# Minibinder design against a putative minor capsid protein from Niallia

The target is a putative minor capsid protein from Niallia, possibly a single domain of it.

Target sequence: MVKVKPIPKKVLPHSIEYERYSGEGRNGPTYDMAITVNNVRIEPTSEKVVDSNGEQIQLKSKLFIDAVNSAPTVHLKEKSIVHFNGNDYYIQSVAPFYANSSMVHHWELRLI

Starting binder: MSELEKKHKPLDEEVTREFERKIEEAKRRFEESDDLEKAVIEGFEEIERYLKEVEKRPVSKKTIEIFQMKAIKLMSVYLKQLAKEMAQ

Modelled complex:
Amino acid sequence: MVKVKPIPKKVLPHSIEYERYSGEGRNGPTYDMAITVNNVRIEPTSEKVVDSNGEQIQLKSKLFIDAVNSAPTVHLKEKSIVHFNGNDYYIQSVAPFYANSSMVHHWELRLI
Amino acid sequence: MSELEKKHKPLDEEVTREFERKIEEAKRRFEESDDLEKAVIEGFEEIERYLKEVEKRPVSKKTIEIFQMKAIKLMSVYLKQLAKEMAQ
């Protein structure tokens, strides 16, 4: 049996505050209570994405979350808010990555 | 701030070349190592140690931003190598 190791905690030195998008309210979007997620990695990027209007949007950061070593496990959802070092980011996309199983090994998130 | 950055331009170029060498060395270790977990831990520890030393010097903010972007690319190299091991 080939065992795929989780992303080591030493590579995941950051903690974030995560607010899951819960829907649209009267005064704009609403969010669940903030949760601290430990052992993640957030780093700036110069990557660009194209929105539905064909316009390029500059990503601010990428966020890596490991299914085993990042804690607690949270339901990751687009439009949710990530707080880190006094900055606020919105999740533009959530990409699950699988190993030799149906279980997610880690997630890569694009932040704007 | 611009005049200070101009006076430190040779330092910025030197530390950038050093950082690039460290990044390339880490990439090679990730790609060639028979113990990927150890290679990635040691590689990121070396990069982090170097960044802490550079932060003590009068290096421009733009150079620090470049270093941060290069570090994200190292993570991509690691994850690509990990995916190859997952496929086997």

All structures and binding outcomes here are computed predictions, with no experimental measurement behind them.

## Design 1: p.Ala83His

With p.Ala83His, the starting binder is predicted to be outperformed by a wide margin. Ala83, on binder helix 3, has no steady target contact, whereas histidine reaches target Phe97, probably because its ring offers a broad surface to the aromatic side chain.

Elsewhere, binder Glu45 and Glu48 engage target Lys10, the latter through a salt bridge. Binder Met86 gains target His106, while binder Met75 loses target Ile7. This becomes the running best.

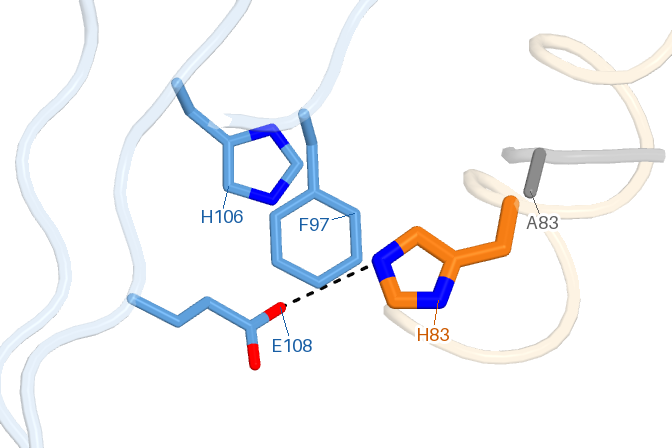
p.Ala83His near target Phe97, His106 and Glu108, with the old side chain gray, the new one orange and target residues blue. Here and below, any dashes link polar atoms that lie close in one sampled model; the description keeps to bonds found in a majority of the models.

## Design 2: p.Gly43Ala

Upon p.Gly43Ala, the complex is predicted to form less readily. Neither residue at this helix 2 position touches the target steadily, and the only contact gained is binder Val40 against target Pro8. That does not explain the loss, though the added methyl may disturb the binder's own packing. Gly43 stays.

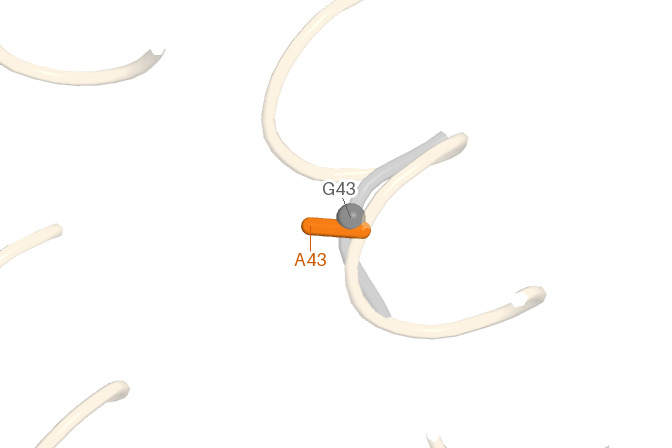
p.Gly43Ala, with no target residue close enough to draw.

## Design 3: p.Ile64Lys

The mutation p.Ile64Lys is expected to lower affinity sharply. This helix 3 position has no steady target contact before or after, yet the binder docks differently. Replacing a branched hydrocarbon with a charged chain may upset how the helices sit together. Ile64 is kept.

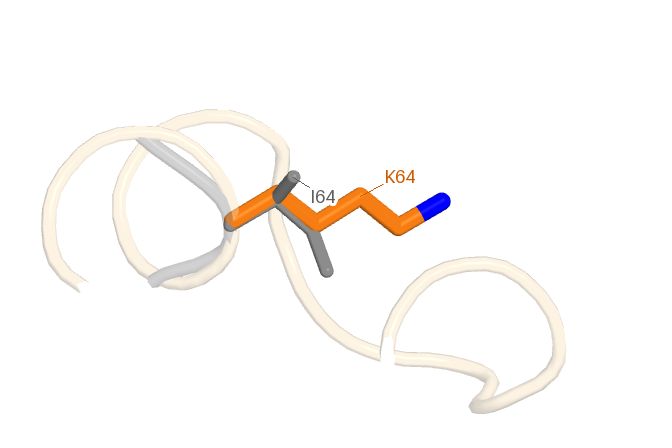
p.Ile64Lys, with the old binder laid onto the new pose and no target residue within drawing range.

## Design 4: p.Ile41Glu

After p.Ile41Glu, the binder shows a large predicted loss in affinity relative to the running best. Both side chains lie against target Pro8 from helix 2, and binder Tyr78 even gains target Val11. The likely problem is chemical: proline's nonpolar ring suits isoleucine but cannot compensate a carboxylate for lost water. The mutation is dropped.

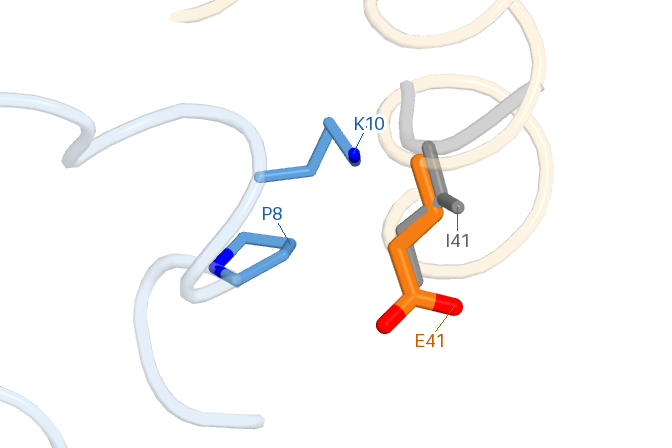
p.Ile41Glu beside target Pro8 and Lys10.

## Design 5: p.Phe19Leu

Following p.Phe19Leu, the binder is predicted to bind more weakly. Neither side chain at this helix 1 position contacts the target steadily, so the interface offers no explanation. Perhaps the smaller leucine supports the fold less well. Phe19 remains.

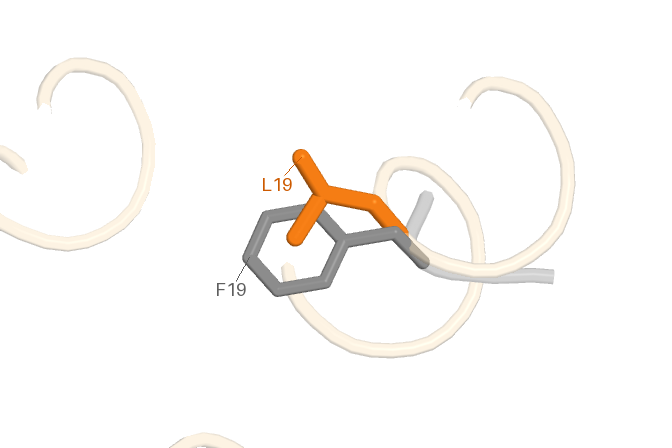
p.Phe19Leu, with no target residue near enough to show.

## Design 6: p.Ile72Ala

For p.Ile72Ala, predicted binding is about unchanged. Ile72, on helix 3, rests on target Glu43 and Pro44, while alanine keeps only Glu43.

Binder Phe44 gains target Arg41, binder Glu48 moves its salt bridge from target Lys10 to Arg41, and binder Glu45 forms one with Lys10. Either these shifts compensate or the Pro44 contact matters little. With no gain, the running best keeps Ile72.

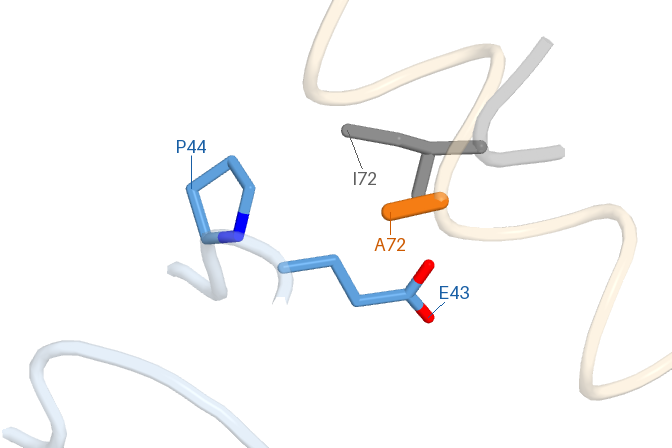
p.Ile72Ala next to target Glu43 and Pro44.

## Design 7: p.His83Asn

If p.His83Asn goes ahead, the running best is predicted to remain the far better binder. Histidine packs against target Phe97, but the asparagine variant cannot be placed reliably on the target, so its contacts are unknown. Both alanine and asparagine fare much worse than histidine, suggesting that the ring's size and shape matter. His83 stays.

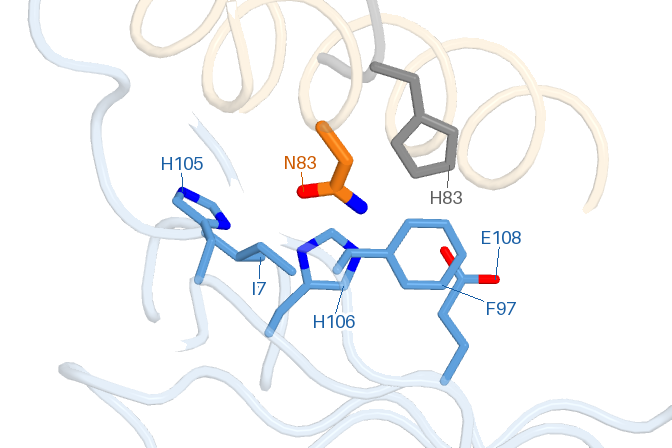
p.His83Asn laid onto the earlier pose, with target Ile7, Phe97, His105, His106 and Glu108.

## Design 8: p.Met86Arg

Upon p.Met86Arg, the modelled complex forms far less readily. Met86, near the end of helix 3, nestles among target Val4, Phe97, Tyr98, Ala99, His105 and His106. With arginine, no dependable binding arrangement emerges. This largely nonpolar and aromatic pocket probably suits a flexible, uncharged chain much better than a bulky positive group. Met86 is retained.

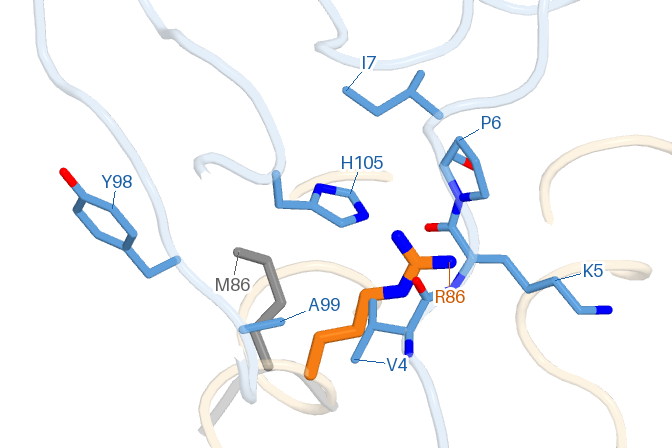
p.Met86Arg overlaid on the earlier pose, with target Val4, Lys5, Pro6, Ile7, Tyr98, Ala99 and His105.

## Design 9: p.Tyr78Phe

The mutation p.Tyr78Phe is expected to lower affinity greatly. Tyr78, on helix 3, leans on target Ile7, and the phenylalanine variant has no trustworthy docked position. Only the hydroxyl is removed, so it appears to matter, although a nonpolar contact with Ile7 does not explain why. Tyr78 stays.

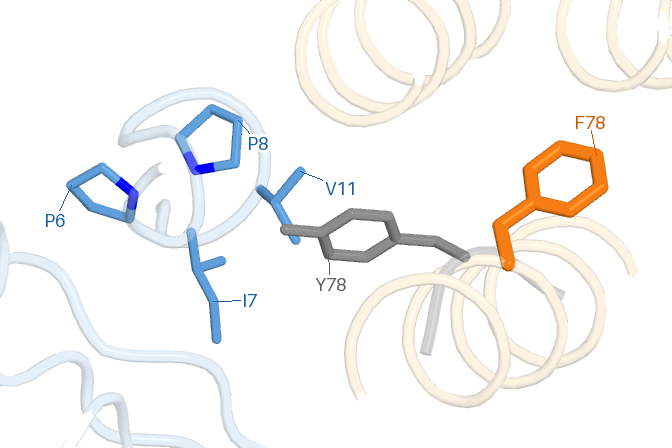
p.Tyr78Phe placed on the earlier pose, with target Pro6, Ile7, Pro8 and Val11.

## Design 10: p.Phe44Tyr

After p.Phe44Tyr, predicted affinity falls well below that of the running best. Phe44, on helix 2, touches target Val11, and tyrosine keeps that contact while adding target Arg41. Binder Glu37 and Val40 also gain target Pro8, but binder Glu48 loses its salt bridge to target Lys10.

Design 6 gives up that bridge without harm, albeit with replacements, so the cost may also lie in accommodating the hydroxyl. Phe44 is kept.

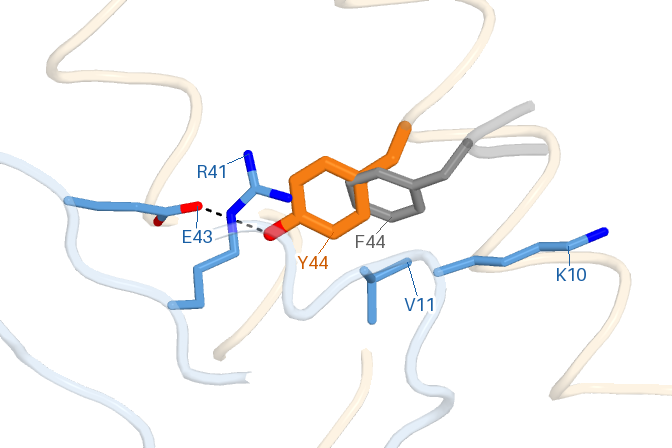
p.Phe44Tyr among target Lys10, Val11, Arg41 and Glu43.

## Design 11: p.Glu85Leu

Following p.Glu85Leu, the binder is predicted to bind much more weakly. Glu85, late in helix 3, only grazes target Val4. Leucine might seem a natural partner for valine, but the variant's placement is too uncertain to read contacts from. This peripheral position may need a polar side chain. The mutation is discarded.

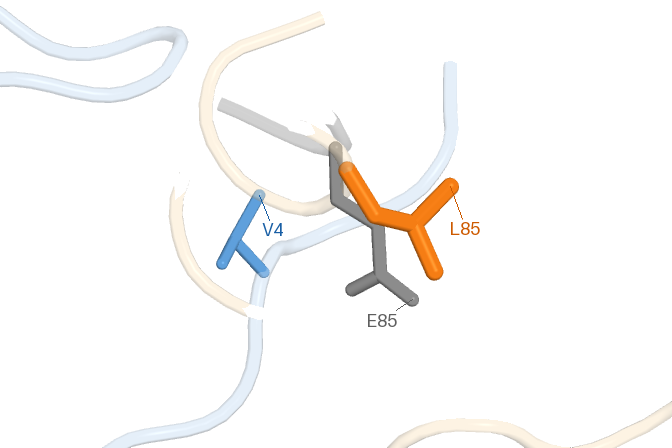
p.Glu85Leu superimposed on the earlier pose, beside target Val4.

## Design 12: p.Glu85Gln

For p.Glu85Gln, the predicted change in binding is an increase. Glutamine brushes target Val4 just as lightly as glutamate does, so contacts do not account for the gain. Together with the leucine result, this suggests that removing the charge helps provided the side chain stays polar. This becomes the running best, carrying His83 and Gln85.

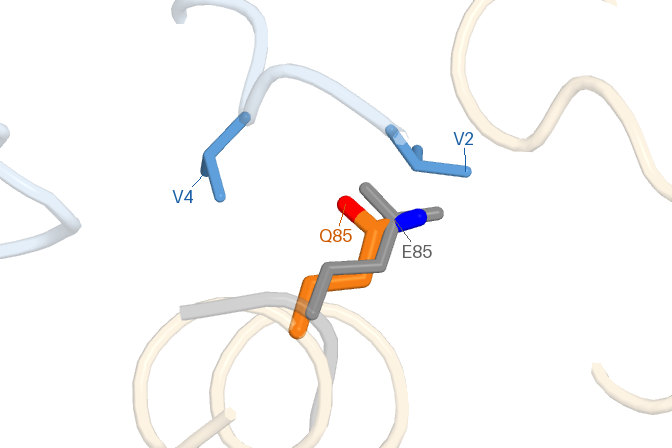
p.Glu85Gln near target Val2 and Val4.

## Design 13: p.Ile72Gly

If p.Ile72Gly goes ahead, the running best is predicted to stay the better binder. Isoleucine covers target Glu43 and Pro44, whereas glycine scarcely reaches Glu43. Target Lys10 trades binder Phe44 for Ile41, and a salt bridge with binder Glu48 for one with Glu45. Binder Phe44 gains target Arg41, and binder Leu82 loses target His105.

Since alanine is tolerated without touching Pro44, the likelier causes are the fading Glu43 contact and glycine's poor helix propensity. Ile72 remains.

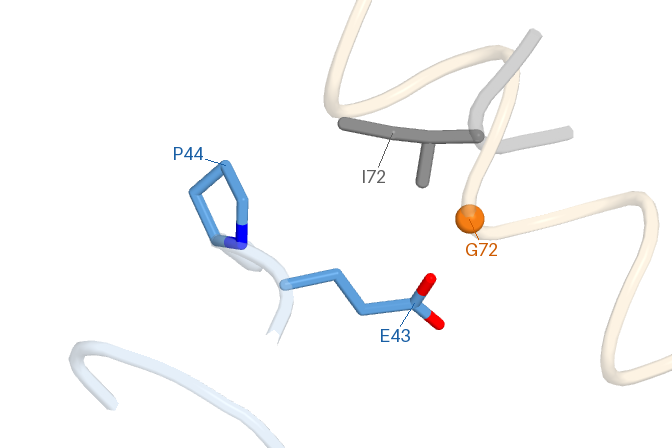
p.Ile72Gly alongside target Glu43 and Pro44.

## Design 14: p.His8Glu

Upon p.His8Glu, the complex is predicted to form much less readily. Neither residue at this helix 1 position has a steady target contact, but the binder adopts a different pose. The cause is unclear, though the new negative charge may alter interactions within the binder. His8 stays.

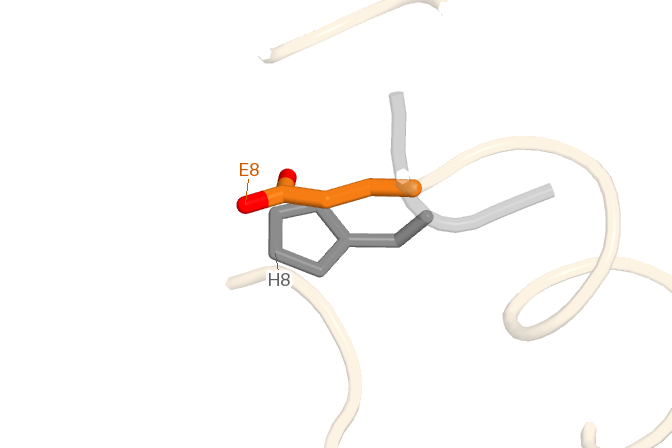
p.His8Glu, with the old binder laid onto the new pose and no target residue close enough to draw.

## Design 15: p.Glu37Asp

The mutation p.Glu37Asp is expected to lower affinity. Glu37, on helix 2, both packs against target Lys5 and forms a salt bridge with it. Aspartate keeps the packing but loses the bridge, presumably because it is one methylene too short. Glu37 is retained.

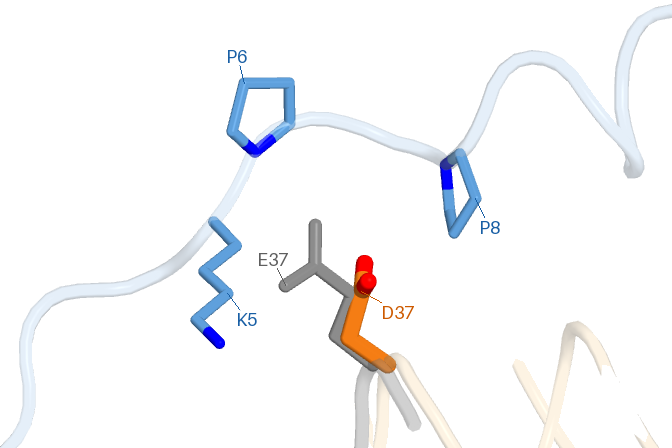
p.Glu37Asp near target Lys5, Pro6 and Pro8.

## Design 16: p.Gly43Ala

After p.Gly43Ala, now made alongside Gln85, the binder shows a large predicted loss in affinity. The position again has no steady target contact with either residue. Binder Val40 gains target Pro8 as in design 2, but this time binder Met75 also loses target Phe64. The methyl may nudge the helices out of place. Gly43 is kept.

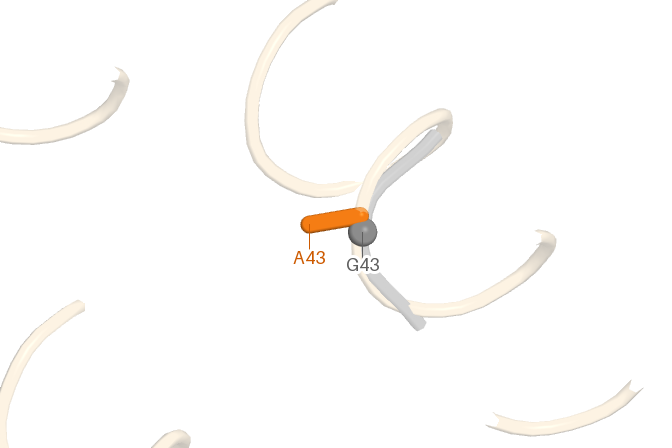
p.Gly43Ala, again with no target residue in drawing range.

## The overall best

Design 12, carrying p.Ala83His and p.Glu85Gln, is the overall best. It has a confidently modelled interface and is predicted to bind far better than the starting binder.

Final binder: MSELEKKHKPLDEEVTREFERKIEEAKRRFEESDDLEKAVIEGFEEIERYLKEVEKRPVSKKTIEIFQMKAIKLMSVYLKQLHKQMAQ

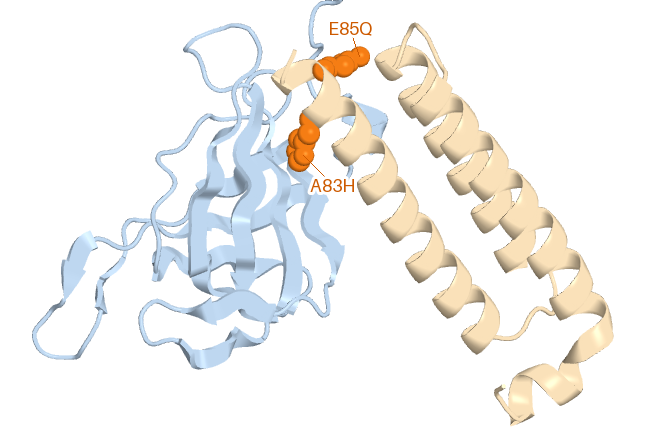
The whole final complex, with the target pale blue, the binder pale orange and the side chains that differ from the start as orange spheres.

## What this target wants

On binder helix 3, the predictions favor histidine at 83, which in the final model packs on target Phe97 and hydrogen-bonds to target Glu108. They also favor methionine at 86 in the adjoining pocket, tyrosine at 78 against target Ile7, and neutral, polar glutamine at 85. Position 72 accepts isoleucine or alanine. Binder Met75 and Leu79 cover target Phe64, and binder Leu82 meets target His105, though these three are untested.

On helix 2, they favor nonpolar Ile41 and Phe44 over the target's Pro8 and Val11, flanked by glutamates: binder Glu37 reaches target Lys5, and binder Glu45 and Glu48 meet target Lys10.

The predictions argue against charge at binder positions 41 and 86, shorter side chains at 37 and 83, leucine at 85, glycine at 72, and swapping phenylalanine and tyrosine at 44 or 78. They also favor keeping binder His8, Phe19, Gly43 and Ile64, which appear to matter without steadily touching the target.